Interviewer: The target is the flagellar protein FliT, from a hydrothermal vent metagenome.

Target sequence: MNAMARETQWQNIMQMTEQLRELSTQEDWQKMNEVSTQRQIKLEHFFASSVAESEVELVAEGIQKILHSDQILMQISQKQKQQISSEVQKISSGRQAVKAYGQFKNA

Starting minibinder: MQKRLIRLAVKSLADPKARAVLAEVLADFLEEQFGPDDPQVKEIYARLDAGDTEEALRLIDDLASEMN

Backbone model:
């Protein structure tokens, strides 16, 4: 078993976590979805092998950081979703505008 | 997303010492999410204090399923 290869895999996951934070400040949500999906694949690959006792502290610390970082990303995403919903409600207050919007997707 | 990581970690660490460390980390995170007065959070810590890591992890998994 190559301990340096496993540590490198973990550091890549942590770098992707930081990349997600950068992408959120750029509001590049499509790229964030792509990176998040790839990070999950790498997490599943890393955990397909047993976590050695020597890796426990690194992995536990990393899990804590990932959970807190993703909480921040979810808060940012929720704020943006809330803003979009508010703008749709302004359109819905003009009742005919809402119907025209839905029909515009079809017309 | 947080649910998937929590469930993956609980399933994947086999070493009992690693599982105890994981349980502490996850319990602290869930306390932040649900608050220190949440009955499920209190029960998780009670099981950790008793050294019952496996029951704590089971309770952690249950509480994580209620996140969102």
């Amino acid at each position: 078993m190559n301990a340096m290869a496993r540590e490198t895999q973990w550091q890549n996951i942590m770098q992707m976590t930081e990349q997600l934070r950068e992408l959120s400040t750029q509001e590049d949500w499509q790229k964030m979805n792509e990176v998040s999906t790839q990070r999950q694949i790498k997490l599943e690959h890393f955990f397909a092998s047993s976590v050695a006792e020597s890796e426990v502290e690194l992995v536990a610390e990393g899990i804590q950081k990932i959970l807190h970082s993703d909480q921040i990303l979810m808060q940012i995403s929720q704020k943006q979703k809330q803003q979009i919903s508010s703008e749709v409600q302004k359109i819905s207050s003009g009742r005919q505008a809402v119907k025209a919007y839905g029909q515009f997707k079809n017309a | 997303m947080q649910k998937r990581l929590i469930r993956l970690a609980v399933k994947s660490l086999a070493d009992p010492k690693a599982r105890a460390v994981l349980a502490e980390v996850l319990a602290d995170f869930l306390e932040e999410q649900f608050g220190p007065d949440d009955p499920q959070v209190k029960e998780i810590y009670a099981r950790l204090d008793a050294g019952d890591t496996e029951e704590a992890l089971r309770l952690i998994d249950d509480l994580a399923s209620e996140m969102n």

Designer: Every structure and binding effect here is computed rather than measured.

Interviewer: The first trial is D62E, in the binder's fourth helix, where D62 makes no lasting contact with FliT. Is it predicted to improve on the starting design, our baseline?

Designer: No, they come out roughly equal. E62 also stays clear of the target, although binder Q2 picks up a contact with target Q71. The baseline stands.

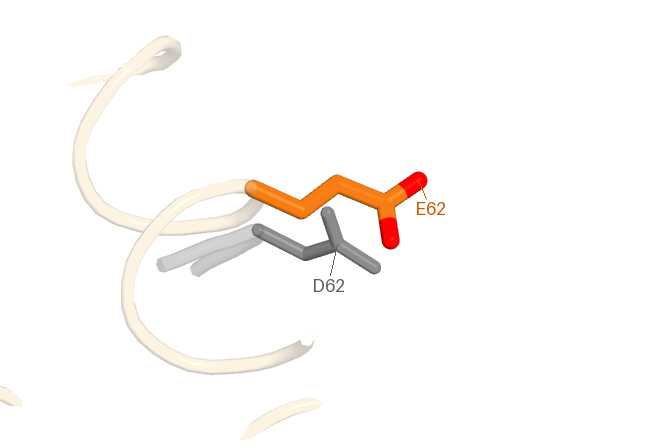
D62E, with no target residue near enough to draw; close-ups show the old side chain in gray, the new in orange and target residues in blue. Only one of the repeated predictions is pictured each time, with dashes for its possible hydrogen bonds; only those that persist from model to model count as bonds in the text.

Interviewer: L8, in the binder's first helix, rests against target L43, E44 and F47. Rate L8K as positive, negative or null for affinity.

Designer: Strongly negative, by prediction. The complex can no longer be placed reliably, so there are no new contacts to read. Lysine might seem to suit E44, but burying its charge beside L43 and F47 is probably too costly. L8 stays.

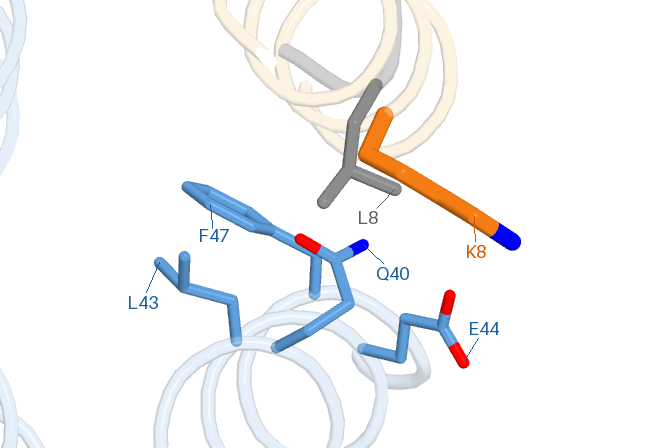
L8K with target Q40, L43, E44 and F47.

Interviewer: Binder K17, in the second helix, forms a salt bridge with target E53. Is K17R likely to gain or lose affinity?

Designer: Likely neither; predicted affinity holds. Arginine keeps the bridge and also lies against E53. Either positive side chain seems adequate, and K17 remains.

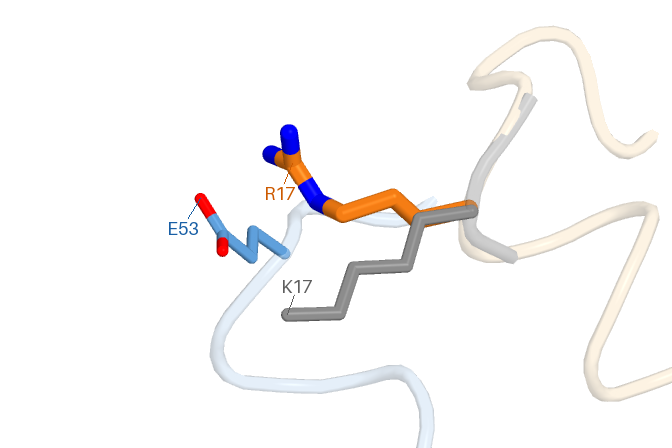
K17R with target E53.

Interviewer: Q2, in the binder's first helix, touches target L67 and M74 and hydrogen-bonds to the L67 backbone. Would Q2M improve our baseline?

Designer: Yes, it is a predicted improvement, and it becomes the baseline. Methionine gives up the hydrogen bond but lies along target L67, D70, Q71 and M74. A flexible, nonpolar chain probably covers this patch better, and it sheds water more easily than an amide.

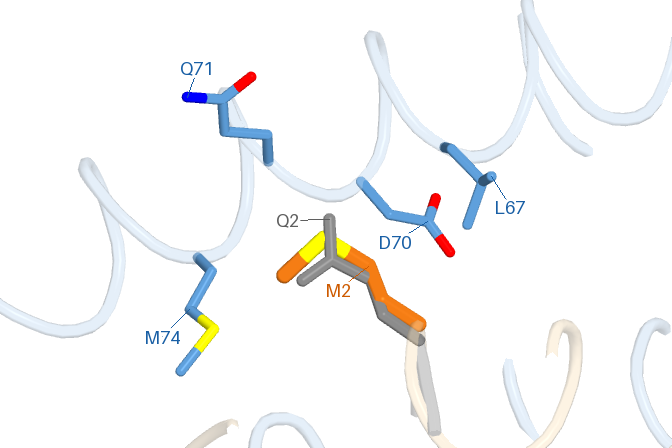
Q2M with target L67, D70, Q71 and M74.

Interviewer: Back to binder L8, against target L43, E44 and F47. Is L8Y predicted to beat the baseline?

Designer: No, it is a large step backward. Tyrosine still reaches E44 and F47 but loses L43. Taken with the lysine result, that suggests a site needing a nonpolar side chain of about leucine's size and shape. We keep L8.

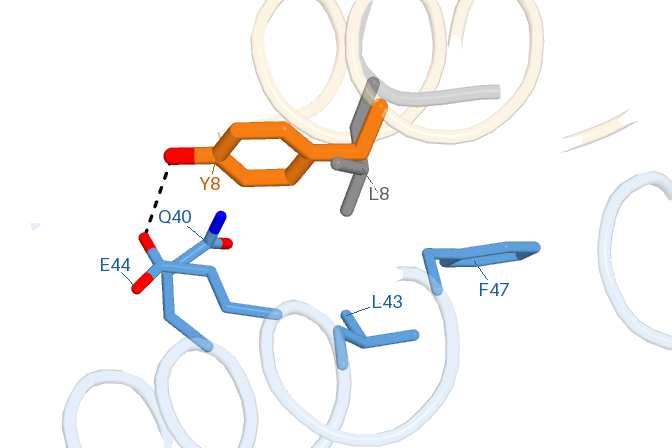
L8Y with target Q40, L43, E44 and F47.

Interviewer: The binder's last residue, N68, just grazes target M74. How do you rate N68Y for affinity?

Designer: Negative, most likely, so it is dropped. The modelled tyrosine finds no stable hold on the target. Losing so faint a contact hardly explains the decline.

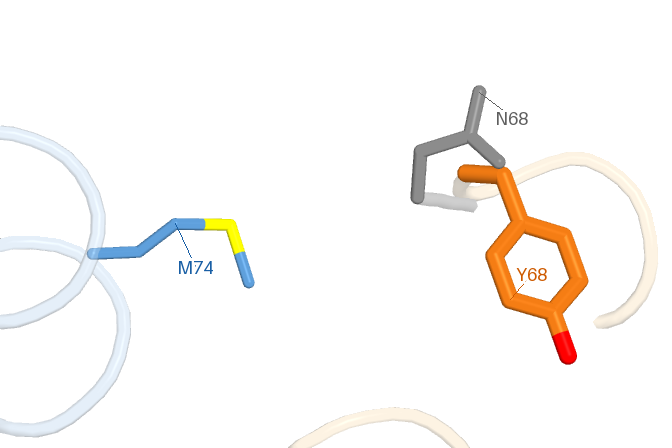
N68Y with target M74.

Interviewer: E32, in the binder's second helix, hydrogen-bonds to target H68. Should E32S gain or lose affinity?

Designer: Neither; affinity is expected to hold. Serine loses the bond and only brushes target Q71, while binder F29 loses its contact with H68. Those interactions apparently contribute little, perhaps because water competes for the histidine. The baseline keeps E32.

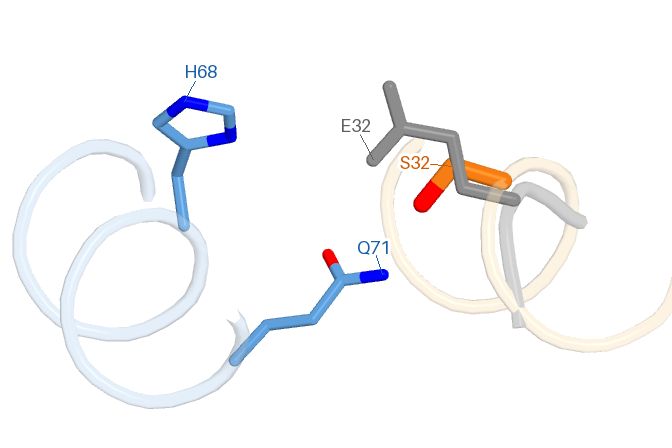
E32S with target H68 and Q71.

Interviewer: L5, in the binder's first helix, nestles among target L43, I63, I66 and L67. Would switching to L5M help?

Designer: No, the prediction is a setback. Methionine touches the same residues, so the contacts alone don't explain it. Branched leucine may fill the hollow more snugly, with less flexibility to lose on binding. L5 stays.

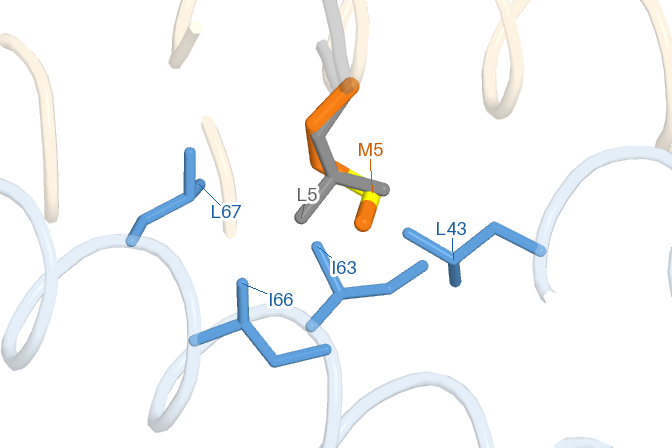
L5M with target L43, I63, I66 and L67, the old binder laid onto the new pose.

Interviewer: Binder A18, in the second helix, touches target V56. Is A18V predicted to be an improvement?

Designer: Yes, and it is the new baseline. Valine reaches target V51 and E53 as well as V56, probably filling space that alanine left open. Other contacts shift too. Binder V25 meets target A60, and binder L13 trades its packing against F47 and V51 for a backbone hydrogen bond to S50.

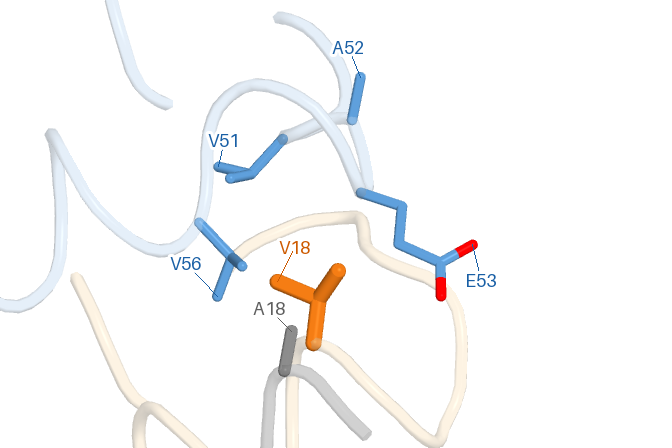
A18V with target V51, A52, E53 and V56.

Interviewer: That L13 sits in the binder's loop between the first two helices. It now leans on target S50, with backbone hydrogen bonds to S50 and V51. Is L13K positive, negative or null?

Designer: Positive for predicted affinity, so we carry it forward. Lysine keeps the packing against S50 and the backbone pairing with V51, though the bond to S50 goes. No new contact accounts for the gain. The position may now be partly exposed, which would suit a charged tip better than leucine.

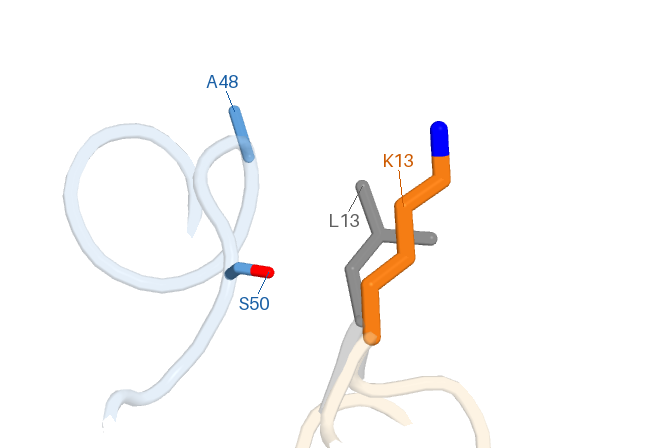
L13K with target A48 and S50.

Interviewer: Then take binder K13, lying against target S50 and backbone-paired with V51. Is K13I likely to gain or lose affinity?

Designer: It is predicted to lose a great deal. Isoleucine contacts target F47 and V51, but the backbone pairing disappears. So do the contacts of binder A14 with V51, V18 with E53 and V25 with A60. Unlike leucine and lysine, isoleucine branches right beside the backbone, which may disfavor the loop shape that pairing needs. K13 stays.

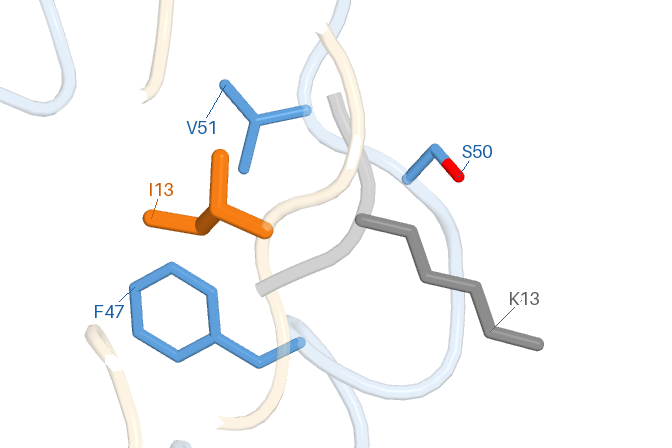
K13I with target F47, S50 and V51.

Interviewer: S65, in the binder's fourth helix, has no regular partner on FliT. Would S65D improve the baseline?

Designer: No, it is predicted to be a lateral change. Aspartate finds no partner either, so its charge presumably goes unfelt by the target. We retain S65.

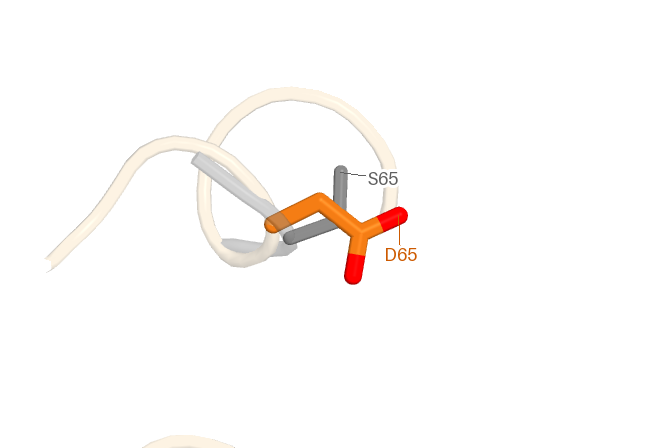
S65D, with no target residue near enough to draw.

Interviewer: R4, in the binder's first helix, lies against target Q40 and forms a salt bridge with E44. Is R4L predicted to do better?

Designer: No, about the same. Leucine keeps the Q40 contact and forfeits the bridge. An ion pair open to water often yields little net benefit, which may be the case here. R4 remains.

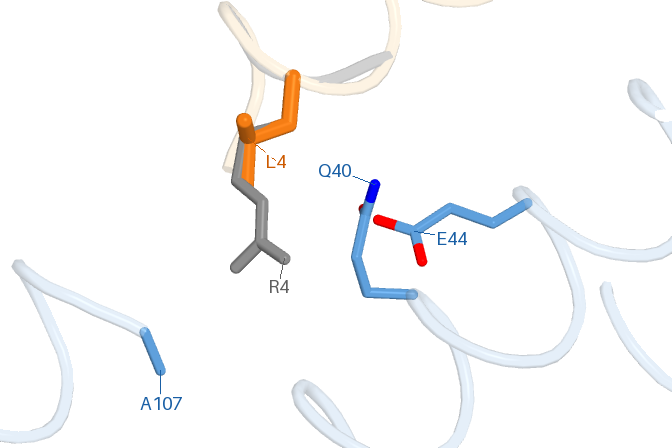
R4L with target Q40, E44 and A107.

Interviewer: Binder L22, in the second helix, sits against target A60. What is your rating of L22N?

Designer: Null for affinity, most likely. Asparagine only skims target V59, A60 and I63. Binder V18 loses target E53, while binder D15 gains contact with E53 and a backbone pairing with V51. These modelled changes may offset one another, and L22 is kept.

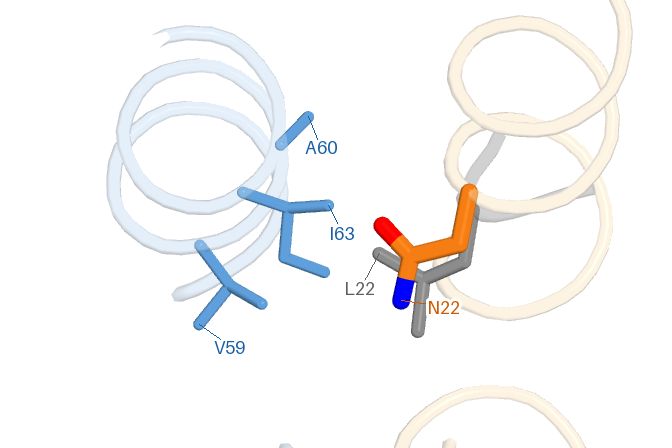
L22N with target V59, A60 and I63.

Interviewer: Q33, in the binder's second helix, hydrogen-bonds to target Q71. Does Q33A stand to gain or lose affinity?

Designer: Probably neither, as modelled. Alanine makes only glancing contact with Q71, and binder F29 now reaches that residue. Either the bond is worth little or F29 compensates. The baseline is unchanged.

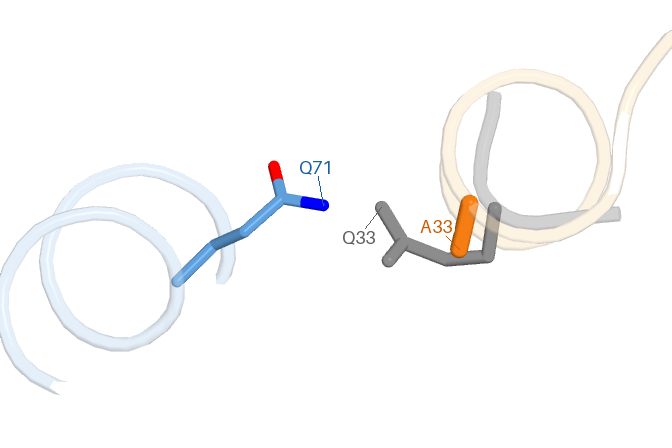
Q33A with target Q71.

Interviewer: Would Q33F, replacing that same hydrogen-bond partner of target Q71, improve the baseline?

Designer: No, the prediction is another sideways move. The ring scarcely meets Q71, and binder F29 again makes contact there. Small, polar and aromatic side chains fare alike, suggesting a tolerant position at the rim. Q33 stays.

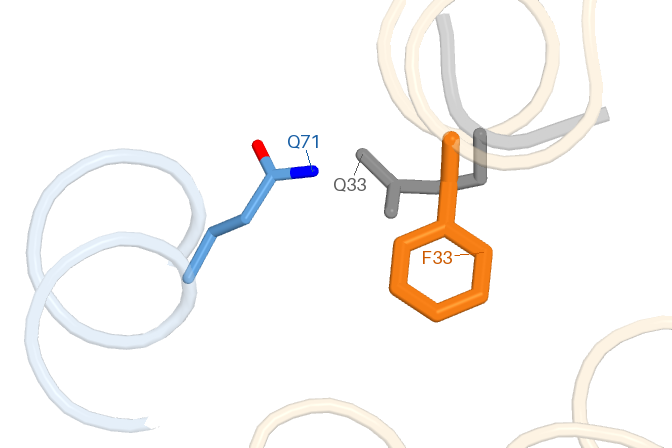
Q33F with target Q71.

Interviewer: Which design comes out best overall?

Designer: The one carrying Q2M+A18V+L13K. It is predicted to bind far better than the start, with a confidently modelled interface.

Final sequence: MMKRLIRLAVKSKADPKVRAVLAEVLADFLEEQFGPDDPQVKEIYARLDAGDTEEALRLIDDLASEMN

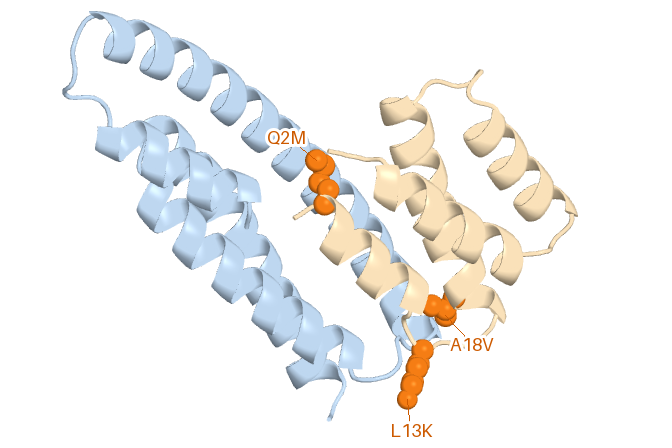
The whole final complex, with the target pale blue, the binder pale orange and the side chains that differ from the start as orange spheres.

Interviewer: What does this target want from a binder?

Designer: The predictions favor closely fitted nonpolar side chains against target L43, F47, I63, I66 and L67. Binder L5 and L8 supply these, and leucine beat each alternative tried at both. Methionine is favored at binder position 2, along target L67, D70 and Q71, and valine at 18, against target V51, E53 and V56. Binder I6, V21, V25 and F29 extend the modelled nonpolar face, though none was varied.

In the binder's loop, the predictions favor lysine at 13, with its backbone paired to target V51. The polar contacts of binder R4, E32 and Q33 each appear dispensable. Position 17 accepts lysine or arginine, 22 tolerates asparagine, and the swaps at 62 and 65 make little difference.

They argue against a charge or a bulky polar ring at binder position 8, methionine at 5, tyrosine at 68, and isoleucine at 13, where the loop loses its backbone hold on the target.